Q: How does a nanobody grip a mostly hydrophobic patch that has a serine and acidic side chains along its edge? The target is the phenyloxazoline synthase MbtB from Rhodococcus, possibly just one domain of it.

Target sequence: MSSAPSTVPTRDRIRADVADVLDVPVTEIDDDANLLDEGMDSVRVMALVERWRADGVQVDLVDLVGEPTLDAWFEVTAAR

Starting nanobody: EVQLVESGGGLVQAGGSLRLSCVASGIDQLTDFMAWYRQPPGNERDWVATIWGDRTYYADSVKGRFTVSRDNAKNTLYLQMNSLEPEDTATYYCWDFDLSIWGQGTLVTVSS

Here is the predicted structure of the unmutated complex.
Amino acid sequence: MSSAPSTVPTRDRIRADVADVLDVPVTEIDDDANLLDEGMDSVRVMALVERWRADGVQVDLVDLVGEPTLDAWFEVTAAR
Amino acid sequence: EVQLVESGGGLVQAGGSLRLSCVASGIDQLTDFMAWYRQPPGNERDWVATIWGDRTYYADSVKGRFTVSRDNAKNTLYLQMNSLEPEDTATYYCWDFDLSIWGQGTLVTVSS
Repeated sequence: MSSAPSTVPTRDRIRADVADVLDVPVTEIDDDANLLDEGMDSVRVMALVERWRADGVQVDLVDLVGEPTLDAWFEVTAAR
Repeated sequence: EVQLVESGGGLVQAGGSLRLSCVASGIDQLTDFMAWYRQPPGNERDWVATIWGDRTYYADSVKGRFTVSRDNAKNTLYLQMNSLEPEDTATYYCWDFDLSIWGQGTLVTVSS
């Protein structure tokens, strides 16, 4: 089965995925918080890359680690 | 315990160069995925450069002037900073994505 024509995850989906890998409630992550300070590491970032690539997003690990915030990641996932 | 220790900061005139070092201790070799960040006085920490394996990435403000590299034999990550500008004044930190640790920082002051 092919995916829906739009492969861009919603902002709510991005927030939920990030909260999930960090094992915290989504309400505890501000969109402008530095995710490195919240416990984001290479294993968790790779899990997100793989998950979002499965949705058809063209994202690379380095695209996420340059500005590790939800705000930046909304832009990276939307542009791809 | 694993530690990252930055050094090489100091006072330099605009247009000058510095090379920062980040030495990892408590592990046998550098991990594959590291970065440099900087915190200007009174401001948030900004991304500078990332190295992942053989790939390097730079913030737009430093492209062409800064080079990140590593020497695995010395367990050291480097940041070569050329054509320094007063806006480059900051405390520079290294970050290890695999270990989720920061170094203590090294201050770079670029005078006009």

A: It has to cover nonpolar surface without burying polar groups unpartnered. The binding effects discussed here are estimated from computed structures, and none has been tested experimentally. Numbering runs sequentially along each chain, with no antibody scheme. Mutations are always in the binder, and each variant is compared with the incumbent, the best design so far.

Q: In the starting design, Y57 in CDR2 rests on target V62. F97 in CDR3 lies against target L36 and V65, with a backbone hydrogen bond to S42. What do Y57W and F97H do?

A: The variant ranks lower and has no reliable pose, so its contacts are unknown. Histidine may be too polar for that leucine and valine, or tryptophan too bulky at 57.

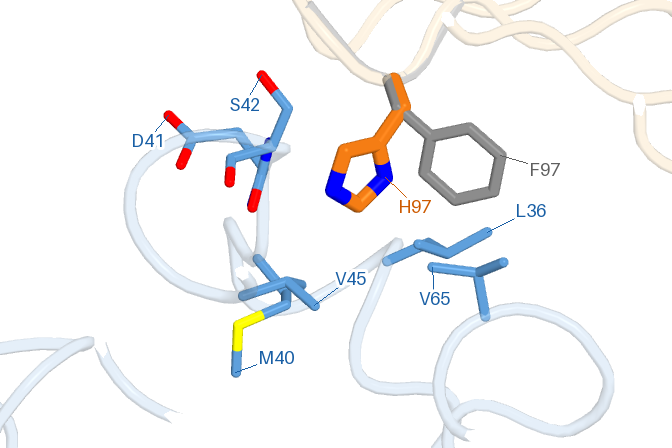
F97H overlaid on the earlier pose near target L36, S42 and V65, with the old side chain gray, the new one orange and target residues blue. Here and below, any dashes link polar atoms that lie close in one sampled model; the text goes by what most predictions agree on, which may be fewer bonds.

Q: F33 in CDR1 contacts target S42, L61 and V65, while S100 in CDR3 grazes target M40 and D41. How about F33W with S100T?

A: This pair is predicted to diminish binding, and its placement is uncertain. The larger indole might crowd the surface around target S42, though threonine's share is unknown.

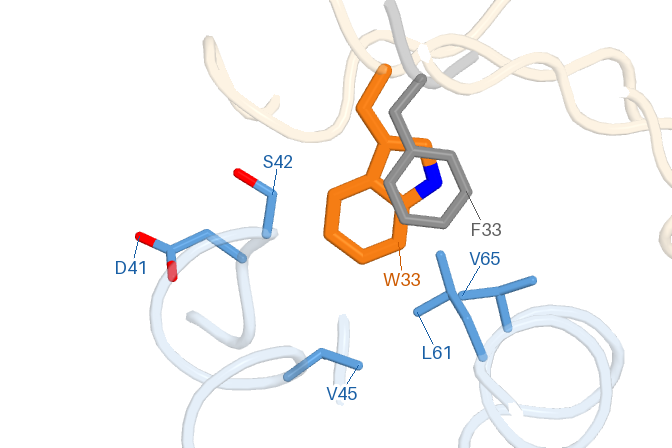
F33W beside target S42, L61 and V65.

Q: W52 in CDR2 leans on target L61. What if W52A is combined with S100P, at the edge near target M40 and D41?

A: It comes out behind in the prediction, with no dependable binding mode. Alanine gives up a broad nonpolar face and proline constrains the loop backbone, either of which could be costly.

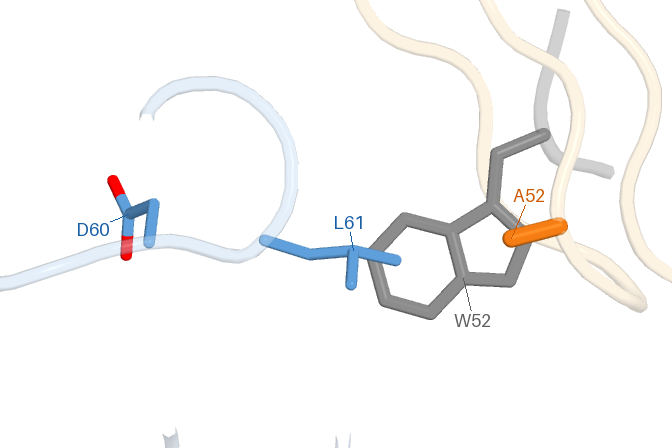
W52A near target D60 and L61.

Q: D98 in CDR3 hydrogen-bonds to target S42, which F33 also touches. What about F33Y and D98E?

A: Conservative as they look, they rank lower, and the pose is unresolved. An added hydroxyl needs room and a partner, and a longer acid may overshoot the serine.

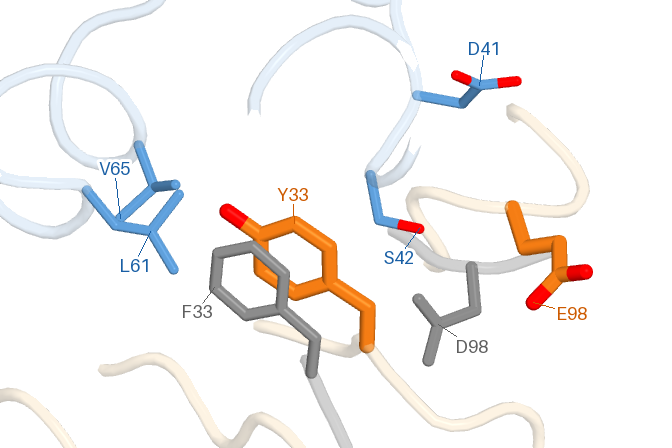
F33Y and D98E around target D41, S42, L61 and V65.

Q: T50 in CDR2 only brushes target V65, as S100 does M40 and D41. What happens with T50R and S100K?

A: The two positive charges are predicted to diminish binding, and no clear pose emerges. The target has acids nearby, but arginine at 50 would probably face nonpolar surface, where burying a charge is expensive.

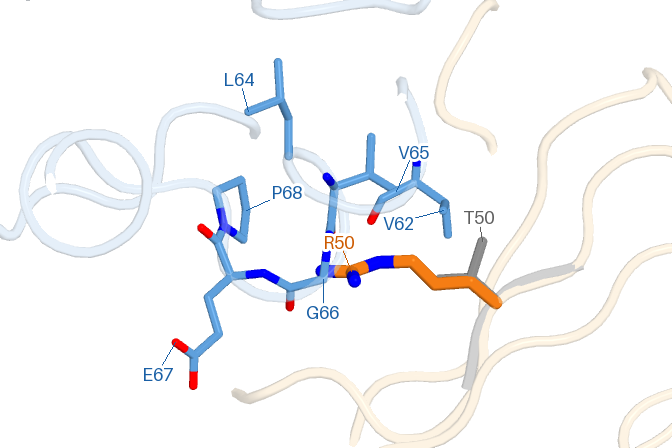
T50R overlaid on the earlier pose near target V62, V65 and E67.

Q: W52L alters the contact with target L61, and D98Y replaces the partner of target S42. How does that variant fare?

A: It comes out behind in the prediction, without a trustworthy placement. Leucine covers less surface than tryptophan, and tyrosine is unlikely to reproduce aspartate's short hydrogen-bonding reach.

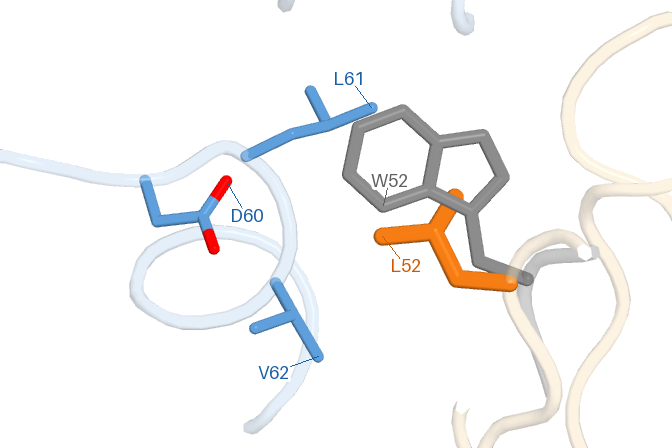
W52L overlaid on the earlier pose beside target D60, L61 and V62.

Q: Take F33D, replacing the ring against target S42, L61 and V65, with S100T beside target M40 and D41. What is the result?

A: This variant ranks higher and becomes the incumbent, so both mutations carry forward. D33 only skims target S42, but T100 now sits against target D41 and W52 gains contact with S42. S100T also accompanied F33W, so aspartate is favored over tryptophan at 33. Perhaps a smaller side chain lets W52 settle closer, although neither mutation appears alone.

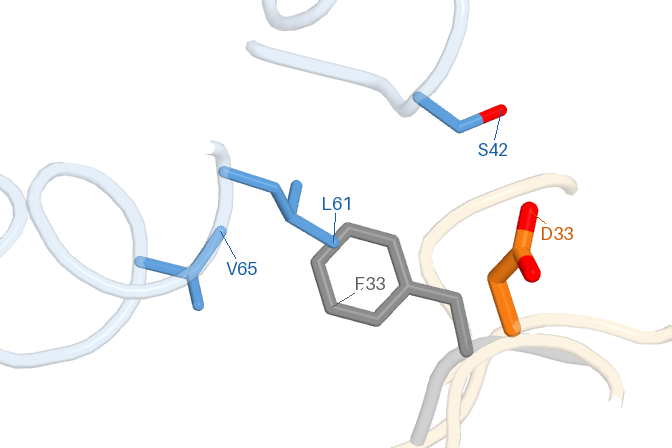
F33D near target S42, L61 and V65.

Q: In this incumbent, W52 covers target S42, M46 and L61, while L30 in CDR1 makes no lasting target contact. What do L30I and W52A give?

A: They rank much lower, and the pose is uncertain. Losing the indole is the likelier cause, since it spans the serine and its hydrophobic neighbors, though isoleucine could disturb CDR1.

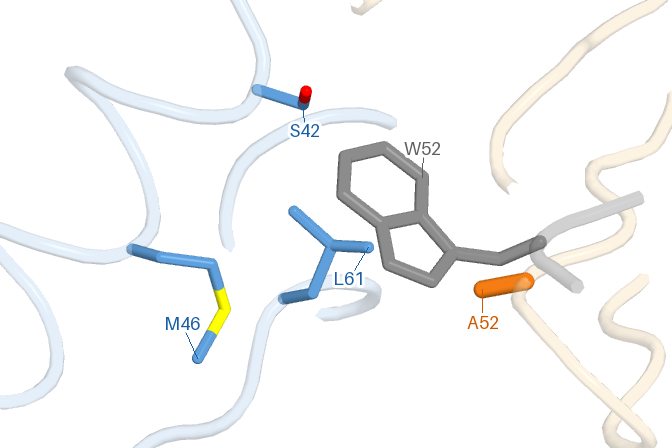
W52A facing target S42, M46 and L61.

Q: Y57 still meets target V62, and W95 in CDR3 rests on target L36. What about Y57K with W95F?

A: The prediction puts this variant far behind, with no settled pose. Lysine brings a charge to a valine, and phenylalanine offers the leucine a smaller ring, so both patches may suffer.

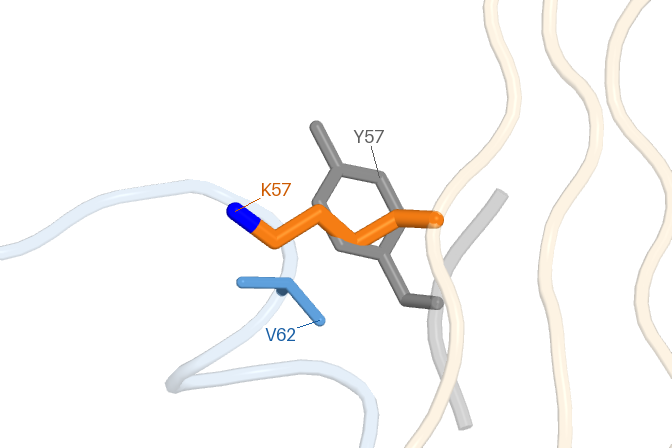
Y57K beside target V62.

Q: Suppose D33R changes the light contact with target S42, and Y57L the ring on target V62?

A: That is predicted to diminish binding sharply, and the binder cannot be placed reliably. Arginine may be too long for the space, while leucine, although hydrophobic, lacks a flat aromatic face.

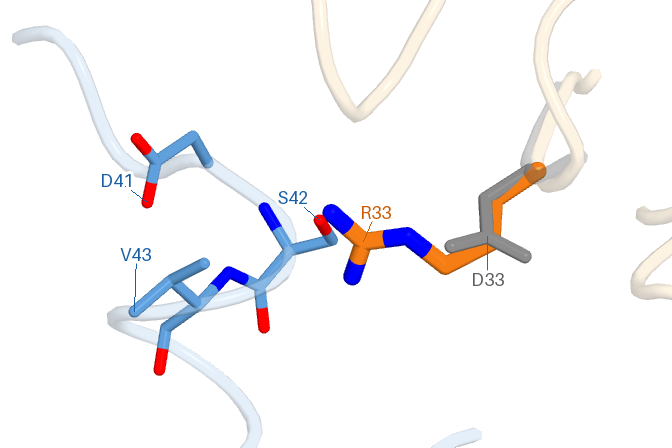
D33R overlaid on the earlier pose near target D41, S42 and V43.

Q: And D33E, keeping the negative charge by target S42, with the same Y57L at target V62?

A: It also ranks much lower and lacks a clear pose. Charge reversal therefore cannot explain both results. The shared leucine may be responsible, or position 33 may accommodate neither longer side chain.

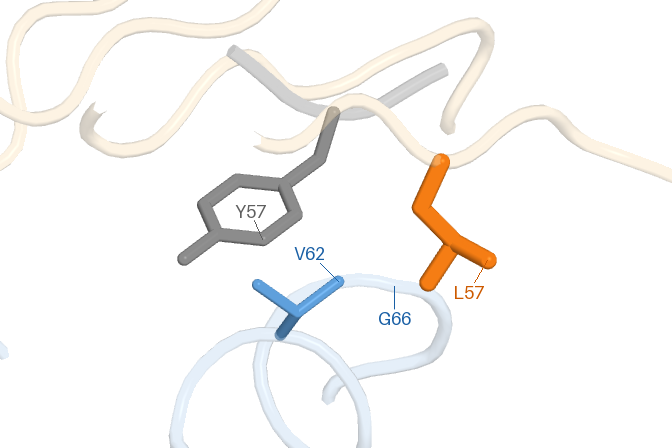
Y57L near target V62 and G66.

Q: D33F restores the original ring beside target S42, and W52A shortens the side chain on target S42, M46 and L61. How do they do?

A: They come out far behind in the prediction, with no convincing placement. Phenylalanine at 33 apparently cannot replace the missing indole, and every variant containing W52A has lost ground.

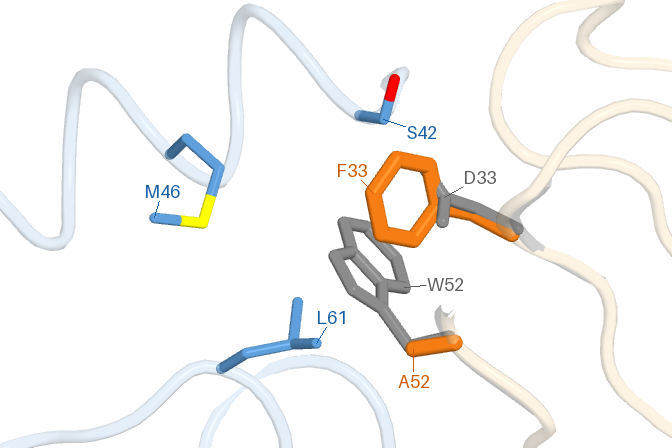
W52A and D33F overlaid on the earlier pose by target S42, M46 and L61.

Q: Within CDR3, D98 bonds to target S42 and T100 lies against target D41. What follows from D98Y and T100G?

A: Predicted binding is greatly diminished, and the pose is ambiguous. Removing the carboxylate and the threonine side chain probably loosens the hold on this polar edge, and glycine may add flexibility.

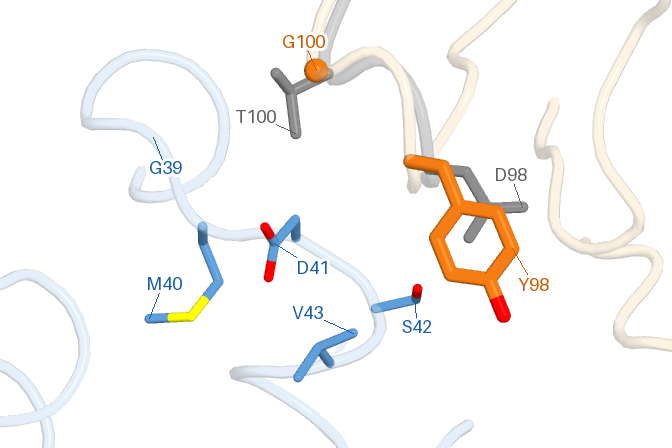
D98Y and T100G along target G39, M40, D41 and S42.

Q: What if T100G, at target D41, is instead paired with W52A, at target S42, M46 and L61?

A: The variant ranks far lower, again without a dependable pose. Both mutations strip away contact surface, a plausible explanation, but their costs cannot be separated.

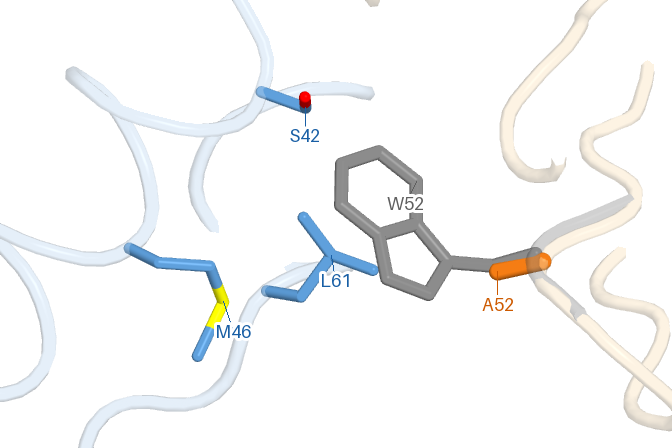
W52A overlaid on the earlier pose near target S42, M46 and L61.

Q: W95R changes the ring on target L36, and D98Q makes the partner of target S42 neutral. Where does that land?

A: Far behind in the prediction, with its binding mode undetermined. Arginine could in principle reach for target D37, but it sacrifices aromatic cover for the leucine. Glutamine, like glutamate, may be too long at 98.

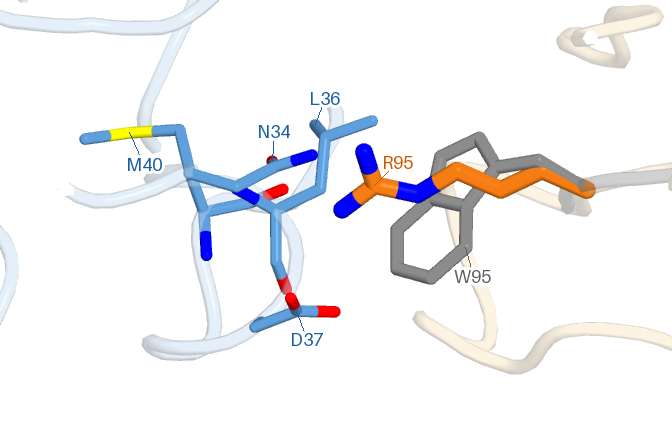
W95R among target N34, L36, D37 and M40.

Q: How about Y57M, at the contact with target V62, and T100K, at the contact with target D41?

A: The pair is predicted to diminish binding considerably, and no pose is well supported. Lysine beside aspartate suggests a salt bridge, but exposed ones often contribute little. Flexible methionine may also cover the valine less well than a ring.

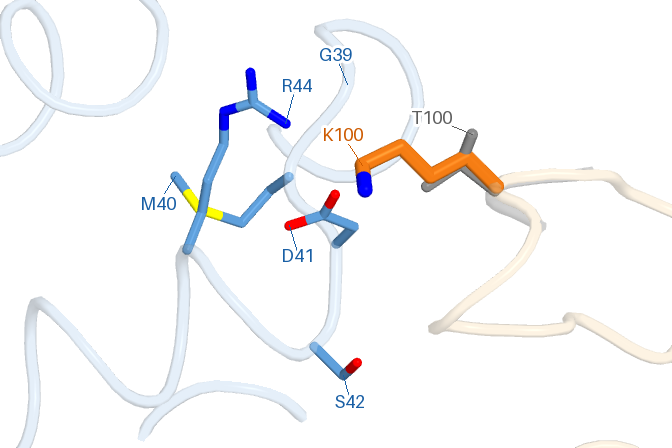
T100K near target G39, D41, S42 and R44.

Q: T50 makes only glancing contact with target V65, and Y57 sits on target V62. What do T50L and Y57F do?

A: This variant ranks much higher and becomes the incumbent. L50 reaches target L61, F57 keeps the V62 contact, and D33 now hydrogen-bonds to target S42. Leucine probably fills a nonpolar gap, while phenylalanine keeps the ring and sheds a polar hydroxyl. The gain belongs to the pair, since neither mutation is isolated.

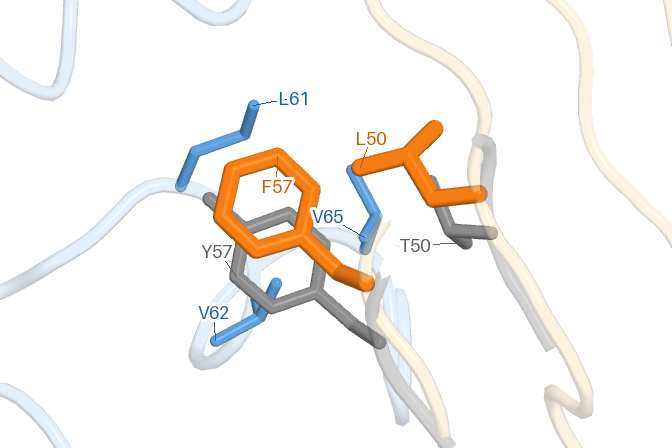
T50L and Y57F against target L61, V62 and V65.

Q: Which design is best overall?

A: The one carrying F33D, T50L, Y57F and S100T. It ranks far higher than the start, though its predicted interface is only moderately confident.

Its sequence: EVQLVESGGGLVQAGGSLRLSCVASGIDQLTDDMAWYRQPPGNERDWVALIWGDRTFYADSVKGRFTVSRDNAKNTLYLQMNSLEPEDTATYYCWDFDLTIWGQGTLVTVSS

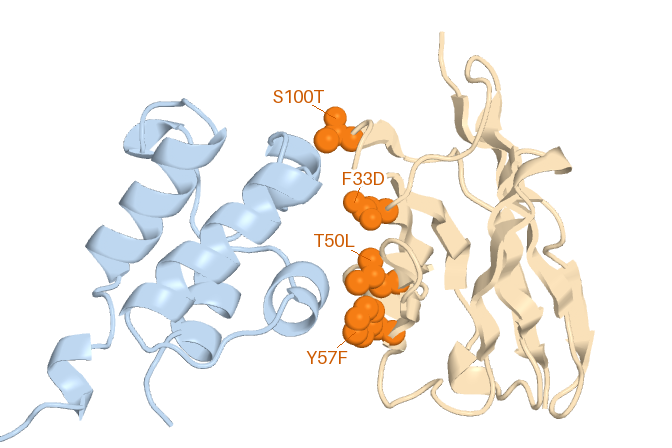
The final complex, with the target pale blue, the binder pale orange and side chains that differ from the start as orange spheres.

Q: So what does this target want from a binder?

A: The predictions favor aromatic and aliphatic cover for its hydrophobic surface. Binder L50, W52 and F57 cover target M46, L61 and V62 between them, and framework W47 meets target V62 and G66. Binder Y37, W95, F97 and W102 surround target L36. Y37 also hydrogen-bonds to the target's V65 backbone, and W102 to its D37.

At the polar edge, the predictions favor short side chains. Binder D33 and D98 hydrogen-bond to target S42, as does the F97 backbone, while binder T100 rests against target G39 and D41.

They disfavor variants that shrink W52 or W95, put long or bulky side chains at 33 or 98, make 57 nonaromatic, or add positive charge, even near the target's acids. Because every variant changes two positions and the lower-ranking ones lack reliable poses, each of these single-position preferences remains an inference.